Q: Which surface does this nanobody cover on its target, a response regulator receiver domain protein from Pelagibacterium luteolum?

Target: MIRVLYVEDESLLAISVEEVMESEGYRVQLAHDGDEGLELASSFNPQIIVTDYMMPRLDGLSMVRKLREAGVTVPVIVTTAVPEESLSPELQEQYDIYLGKPFTDAEIIDALRRFNVTV

Starting nanobody: QVQLQESGGGLVQAGGSLRLSCAASRSLSIFIVDNWYRQPPGMQRELVATIVVDGKTEYADSVKGRFTISRDRARNTVYLQMNSLKPEDTGVYYCNALLWSRSLGDFEQYWGQGTQVTVSS

Predicted starting complex, target first:
Amino acid sequence: MIRVLYVEDESLLAISVEEVMESEGYRVQLAHDGDEGLELASSFNPQIIVTDYMMPRLDGLSMVRKLREAGVTVPVIVTTAVPEESLSPELQEQYDIYLGKPFTDAEIIDALRRFNVTV
Amino acid sequence: QVQLQESGGGLVQAGGSLRLSCAASRSLSIFIVDNWYRQPPGMQRELVATIVVDGKTEYADSVKGRFTISRDRARNTVYLQMNSLKPEDTGVYYCNALLWSRSLGDFEQYWGQGTQVTVSS
């Protein structure tokens, strides 16, 4: 099973989207903030990261930058209501796929399937 | 309280092999990155090999094809297999590991005490 780390501080959304991904055969680990995401990046060893951008203290793209600085190259889907054209070039370097909120079940699954991840 | 302990160093003839081990004590921590460094006599410490949590490895040019870094997650141990050793590989070898520290807001580095490797001609 492909391991997905899903970083989302809104609990009901996180559980709903986790269930969708699990129903499609992904193994999902939730993290509820960027610090938890960084802790779980080592213990869960995700093959894909799906992260919200706007979170308190450590936002999702700053979380990804910390991982990149450590040498982690795991593919990243950013989910956010912030329009992509509003993100600086430096922020756009941190993710591989942009997924605007609100998104459908099909859209998140289609985004995940774009990665050619081998187990 | 994470502590790293190297073992497996010693005296070996040129062309020989050694395997270094780095064990984490009193911790079940899984590090985001594990490294081996070496410090040749009278020189600065230099990076030798890296293994990232996803299994990706990198090596210093001087050791490529001769050294292999690996990890045994069950034993929480990182290894450095050193083949075709040369006198210039002589030095103190240190393991180093990175783990996220919420309180620091950054990756914390852990270092072992070092193990001596001496390669005689």

A: It covers two helices and their neighbouring loops. One helix carries the target's Asp35, Glu39 and Ser42; the other carries Lys66 and Ala70 and leads into a loop at Gly71. Numbering is sequential along each chain, rather than by an antibody scheme. All structures and outcomes here are computed, not measured.

Q: If the nanobody carried Ser103Arg in CDR3, would it lose grip on the target?

A: No, its predicted grip stays about the same. Neither side chain makes steady contact with the target, so the starting design stays.

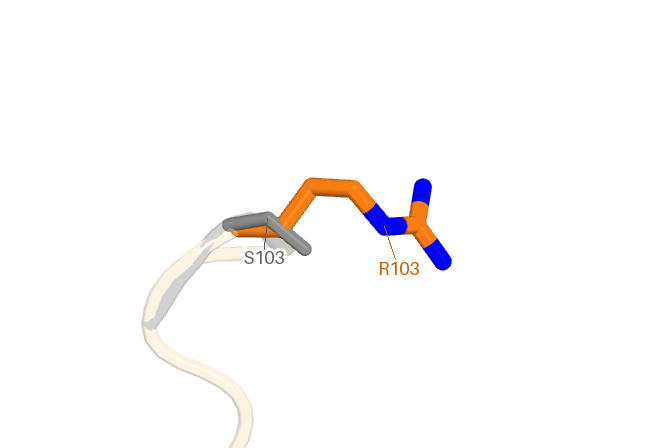
Ser103Arg, with no target residue near enough to draw; close-ups show old side chains in gray, new ones in orange and target residues in blue. Each close-up shows one of several predicted models, with close polar atoms joined by dashes; some don't hold up in repeat predictions, and the text doesn't count them.

Q: Would you expect Lys56Asn in CDR2 with Arg102Leu in CDR3 to destabilise the complex?

A: Yes, the complex is likely much less stable, and no reliable pose emerges. Lys56 only brushes the target's Gly71 and Thr73, whereas Arg102 rests on Asp35 and forms a salt bridge with Glu39. Leucine cannot pair with an acid, making it the likelier cause.

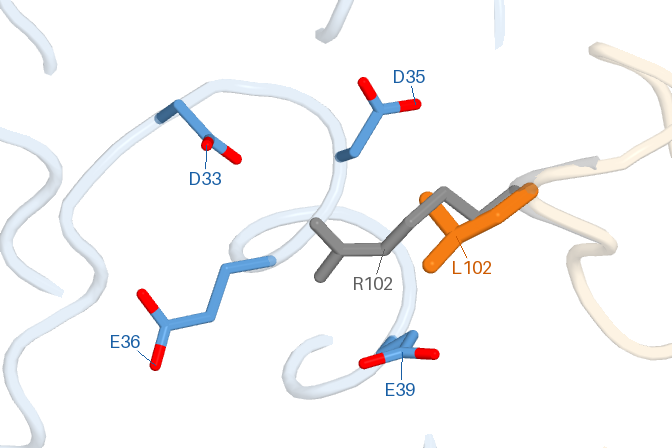
Arg102Leu with the target's Asp33, Asp35, Glu36 and Glu39.

Q: Following Ile30Leu and Asp34Met in CDR1, how does the candidate compare?

A: It is predicted to bind better, and becomes the best design so far. The contacts don't explain why. Ile30 lies against the target's Ser42 and Ser43, with a backbone hydrogen bond to Ser42, while Leu30 only grazes Ser42. Neither residue at 34 makes steady contact.

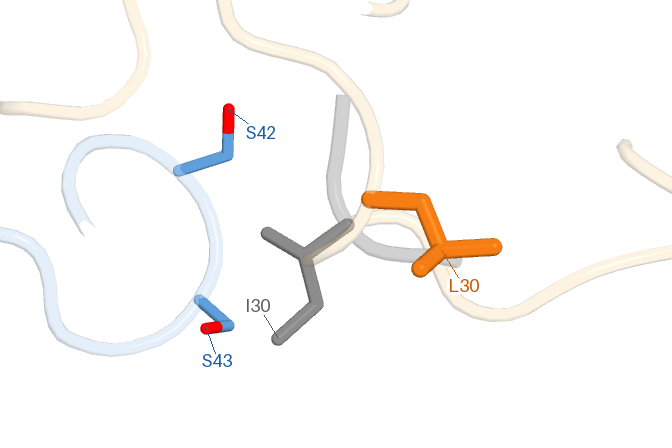
Ile30Leu with the target's Ser42 and Ser43.

Q: Do Ser29Ile and Phe31Tyr in CDR1, Asp54Ser in CDR2 and Gly105Val in CDR3 compromise binding?

A: Yes, severely in the prediction, leaving the pose uncertain. Ser29 shares a backbone hydrogen bond with the target's Ser43. The others touch lightly: Phe31 at Ser42, Asp54 at Asn45 and Thr73, and Gly105 at Lys66. No single mutation can be blamed.

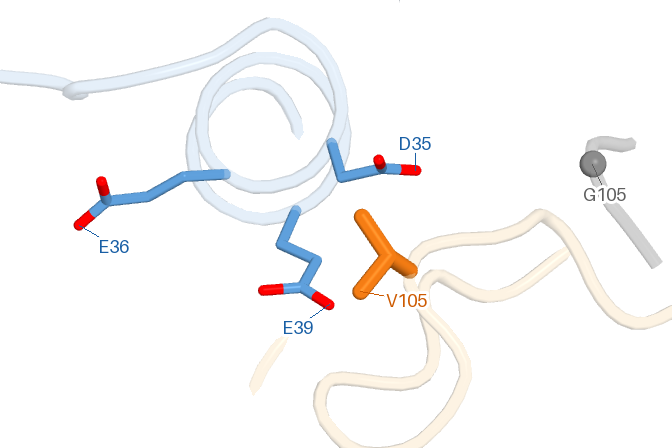
Gly105Val, overlaid on the earlier pose, with the target's Asp35, Glu36 and Glu39.

Q: How does Gly105Thr alone change binding?

A: It sharply erodes predicted binding, and no dependable pose remains. Gly105 hardly meets the target's Lys66, so its value may lie in shaping CDR3. Glycine allows backbone angles that branched residues such as threonine and valine resist.

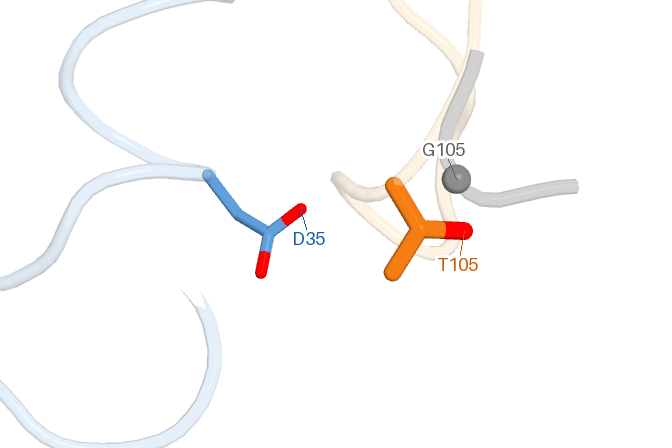
Gly105Thr, overlaid on the earlier pose, with the target's Asp35.

Q: With Val52Ala, Lys56Asn and Thr57Ile in CDR2 and Leu99Arg in CDR3, would the nanobody lose grip?

A: No, its predicted grip tightens greatly, making this the best design so far. Ala52 keeps valine's contact with the target's Val72 but leaves Gly71. Lys56 hydrogen bonds to Thr73; Asn56 instead rests on it and bonds to the Gly71 backbone. The unchanged Asp54 gains packing on Val72 and hydrogen bonds to Thr73, including its backbone. Positions 57 and 99 make no steady contact either way. Shorter side chains may let CDR2 settle closer, though the credit belongs to the set.

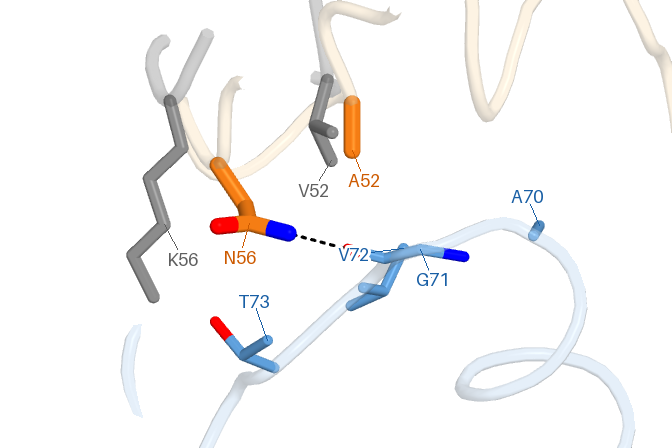
Val52Ala and Lys56Asn with the target's Ala70, Gly71, Val72 and Thr73.

Q: Would you expect Asp106Ser with Phe107Val in CDR3 to destabilise the complex?

A: Yes, it is likely strongly destabilised, with no trustworthy pose. Asp106 forms a salt bridge with the target's Lys66, while Phe107 lies against Lys66 and Ala70. Serine lacks the charge and valine the reach, so either could be responsible.

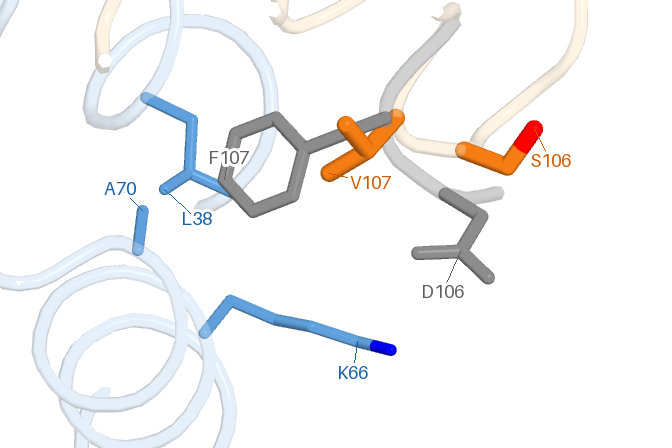
Asp106Ser and Phe107Val, overlaid on the earlier pose, with the target's Leu38, Lys66 and Ala70.

Q: Following Ser29Ile in CDR1 and Phe107Tyr in CDR3, how does binding compare?

A: It is predicted to be far worse, and the placement is unresolved. Ser29 sits against the target's Ser43 and makes backbone hydrogen bonds with it and Ser42, which a bulky isoleucine might disturb. Tyrosine adds a hydroxyl to the ring covering Lys66 and Ala70, where it may not fit.

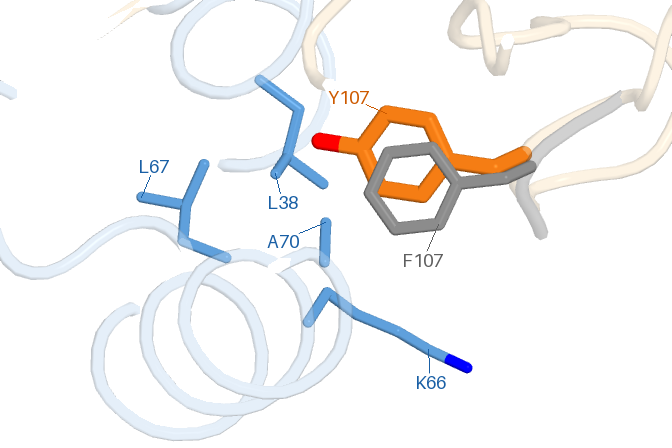
Phe107Tyr, overlaid on the earlier pose, with the target's Leu38, Lys66, Leu67 and Ala70.

Q: Does Ile32Leu in CDR1 with Asp106Trp in CDR3 compromise binding?

A: Yes, heavily, according to the prediction. Leu32 keeps isoleucine's contacts with the target's Ala41, Ser42 and Leu67 but loses Ala70 and Val72. Trp106 gives up the Lys66 salt bridge and finds no steady partner. The nanobody's Trp100 also leaves Leu58, and a new salt bridge from Arg102 to Glu36 apparently cannot compensate.

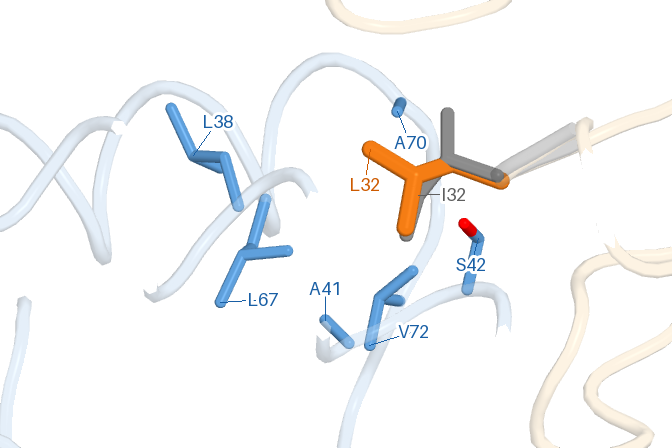
Ile32Leu with the target's Leu38, Ala41, Ser42, Leu67, Ala70 and Val72.

Q: How do Ser29Ala in CDR1 and Asn56Thr in CDR2 change binding?

A: They erode predicted binding. Ala29 preserves serine's contacts with the target's Ser42 and Ser43, whose hydrogen bonds need no serine hydroxyl from the nanobody. Thr56 still rests on Thr73 but bonds to it instead of the Gly71 backbone. That points to position 56, without proving it.

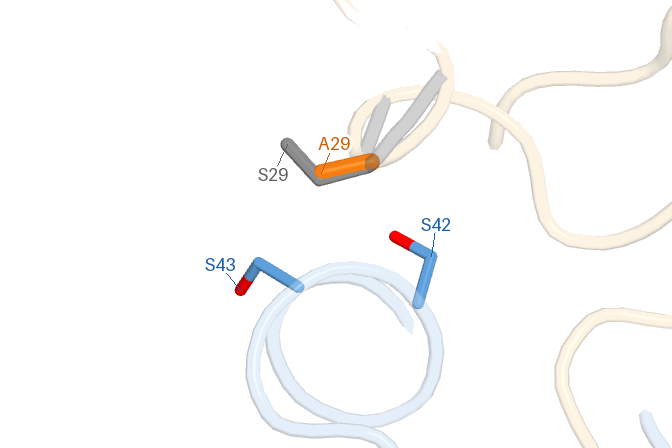
Ser29Ala with the target's Ser42 and Ser43.

Q: If the Val33Ala variant in CDR1 were made, would it lose grip?

A: No, its grip is predicted to tighten, and it becomes the best design so far. Valine only skims the target's Ala70, while alanine fits against it. The nanobody's Leu98 now reaches Ala70 too, and Ala52 meets Gly71. Removing bulk seems to let the surfaces close up.

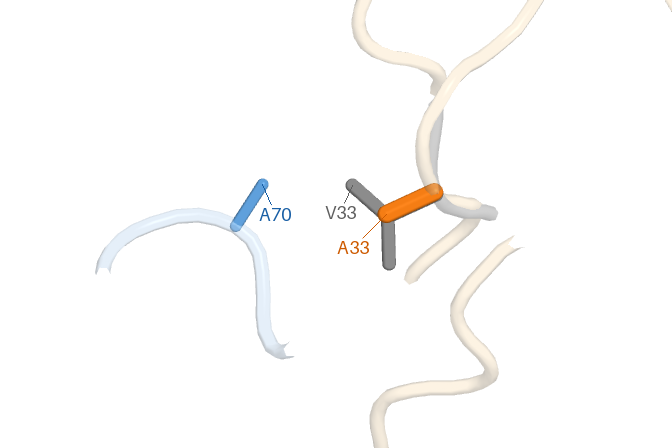
Val33Ala with the target's Ala70.

Q: Would you expect Ala52Ser and Asp54Glu in CDR2, with Leu98Gln and Phe107Leu in CDR3, to destabilise the complex?

A: Yes, it is likely greatly destabilised, and no pose is convincing. Ala52 lies on the target's Gly71 and Val72, Leu98 on Ala70, and Phe107 on Lys66 and Ala70. These mutations make that packing more polar or less extensive. Glutamate may also overshoot Asp54's hydrogen bonds to Thr73 and Val74. Their separate effects are unknown.

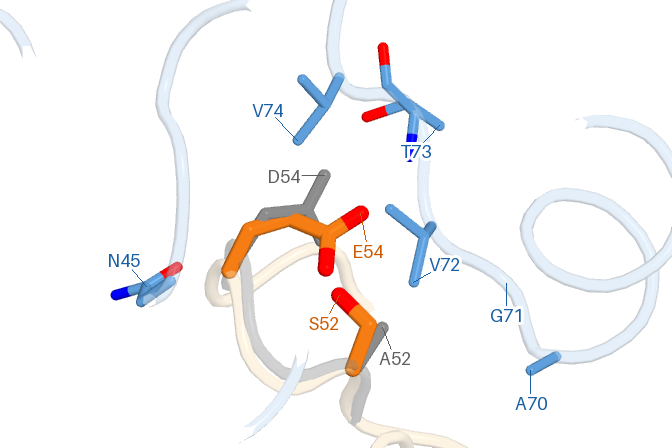
Ala52Ser and Asp54Glu, overlaid on the earlier pose, with the target's Asn45 and Ala70 through Val74.

Q: Following Asp54Ile alone, how does the nanobody compare with the best design so far?

A: It is predicted to bind far worse. Ile54 lies against the target's Asn45, Gln47 and Val74 and makes a backbone hydrogen bond to Asn45, but loses aspartate's bonds to Thr73 and Val74. Asn56 also switches its bonding from Gly71 to Thr73. Hydrophobic bulk seems a poor substitute for a carboxylate that satisfies the loop's exposed polar groups.

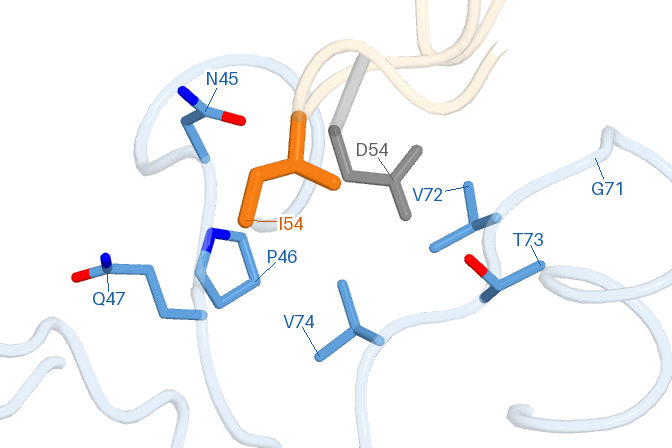
Asp54Ile with the target's Asn45 through Gln47 and Gly71 through Val74.

Q: Does Arg102Tyr in CDR3 compromise binding?

A: Yes, predicted binding weakens. Arg102 forms salt bridges with the target's Asp33 and Glu39, despite the like charge of Arg57 nearby. Tyrosine keeps the packing on Asp35 and adds Arg57, but loses the bridges. Positive charge appears to suit this acidic patch on balance.

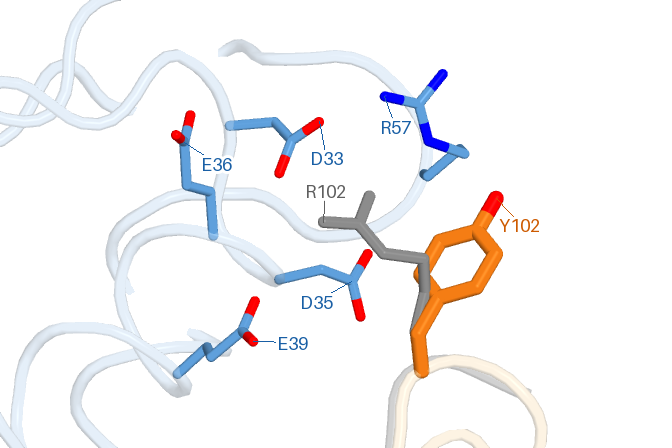
Arg102Tyr with the target's Asp33, Asp35, Glu36, Glu39 and Arg57.

Q: How does Phe107Met in CDR3 change binding?

A: It greatly erodes predicted binding. Methionine only brushes the target's Lys66 and Ala70, which the ring covers. The nanobody's Asp106 also loses its Lys66 salt bridge, and Ile32 leaves Ala41 and Val72. The rigid ring probably holds neighbouring contacts in place.

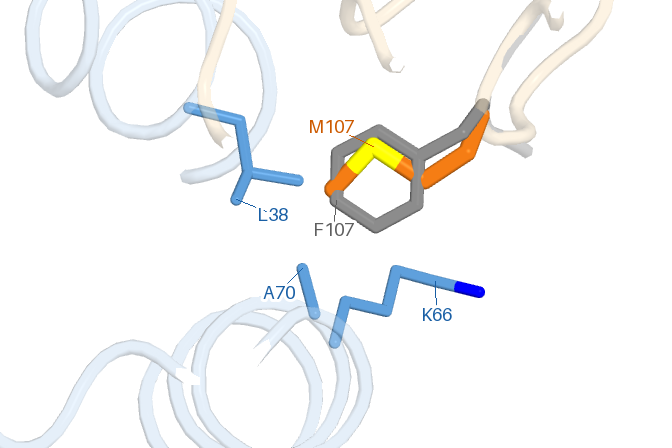
Phe107Met with the target's Leu38, Lys66 and Ala70.

Q: With Ile32Phe and Ala33Val in CDR1, Asp54Asn in CDR2 and Leu98Glu in CDR3, would the nanobody lose grip?

A: Yes, its predicted grip loosens drastically, with no settled pose. Phenylalanine may crowd Ile32's place among the target's Ala41, Ser42, Leu67 and Val72. Valine undoes the earlier gain at Ala70, and glutamate puts charge where Leu98 meets that same residue. Asparagine alters the group bonding to Thr73 and Val74. Any could contribute.

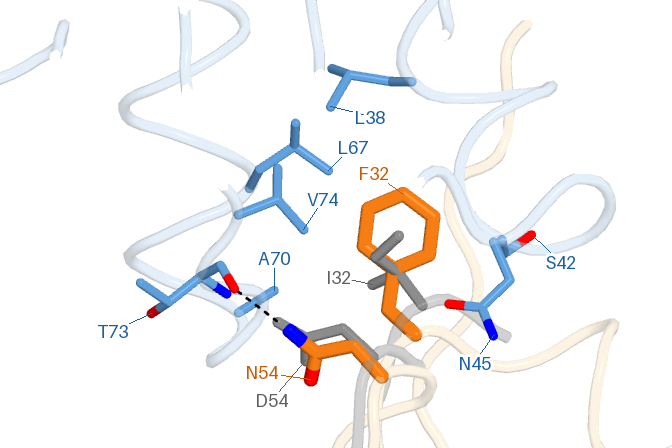
Ile32Phe and Asp54Asn with the target's Leu38, Ser42, Asn45, Leu67, Ala70, Thr73 and Val74.

Q: Would you expect Val53Asn in CDR2 with Arg102Trp in CDR3 to destabilise the complex?

A: Yes, it is likely far less stable, and its arrangement is unclear. Asparagine replaces the nonpolar valine lying against the target's Ser42 and Asn45. Tryptophan, like leucine and tyrosine, cannot make Arg102's salt bridges, though that may be only part of the loss.

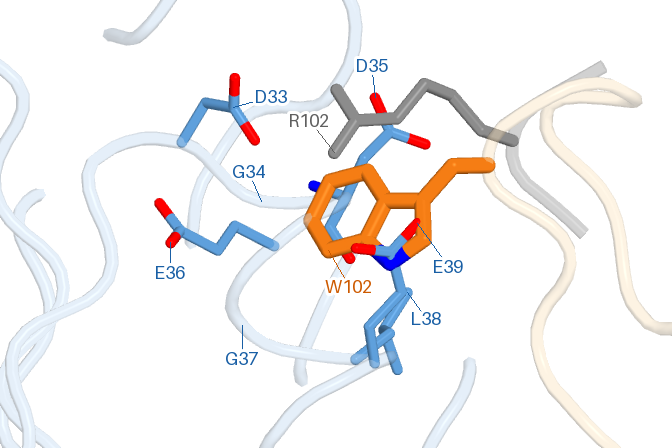
Arg102Trp, overlaid on the earlier pose, with the target's Asp33 through Glu39.

Q: Following Leu30Thr in CDR1, how does binding compare?

A: It is predicted to be comparable, so leucine stays. Leu30's backbone hydrogen bond to the target's Ser42 gives way to a light touch, suggesting that this bond matters little.

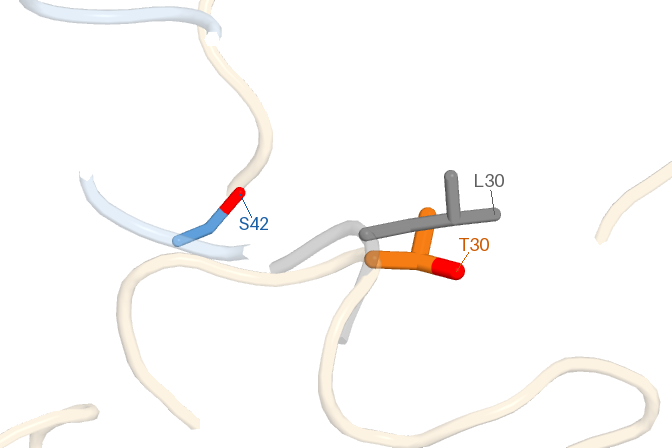
Leu30Thr with the target's Ser42.

Q: Which design is best overall?

A: The one carrying Ile30Leu, Val33Ala, Asp34Met, Val52Ala, Lys56Asn, Thr57Ile and Leu99Arg. It is predicted to bind far better than the start, with a confidently modelled interface.

Final nanobody: QVQLQESGGGLVQAGGSLRLSCAASRSLSLFIAMNWYRQPPGMQRELVATIAVDGNIEYADSVKGRFTISRDRARNTVYLQMNSLKPEDTGVYYCNALRWSRSLGDFEQYWGQGTQVTVSS

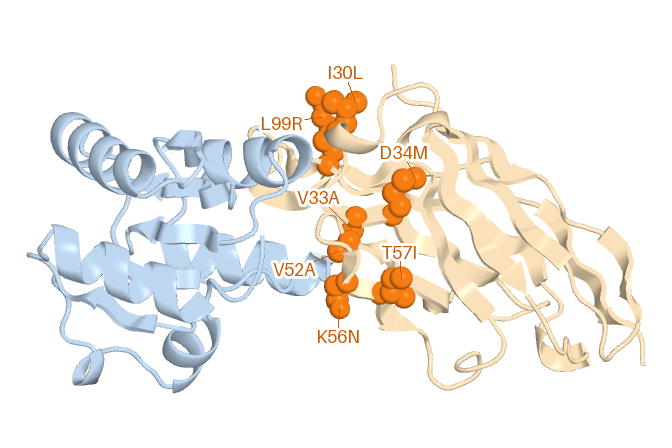
The final complex, with the target pale blue, the nanobody pale orange and side chains that differ from the start as orange spheres.

Q: What does this target want from a binder?

A: The predictions favor close nonpolar packing around the target's Ala70 and Val72, flanked by polar partners. On the nanobody, that means a small Ala33 and the Phe107 ring, each supported by a single mutation, alongside Ile32, Ala52, Val53 and Leu98, where the evidence comes from combinations.

They also favor short hydrogen-bonding side chains, Asp54 and Asn56, against the target's Gly71 to Val74 loop. Arg102 complements the target's Asp33 and Glu39, and Asp106 its Lys66. The nanobody's Trp100 bonds to Asp35 and covers Leu38, Leu58 and Lys66, though no candidate tests it.

On the nanobody, the predictions argue against branching at Gly105, extra bulk at 33, hydrophobic bulk at 54, and losing the charge at 102 or the ring at 107. Positions 30 and 103 appear more forgiving.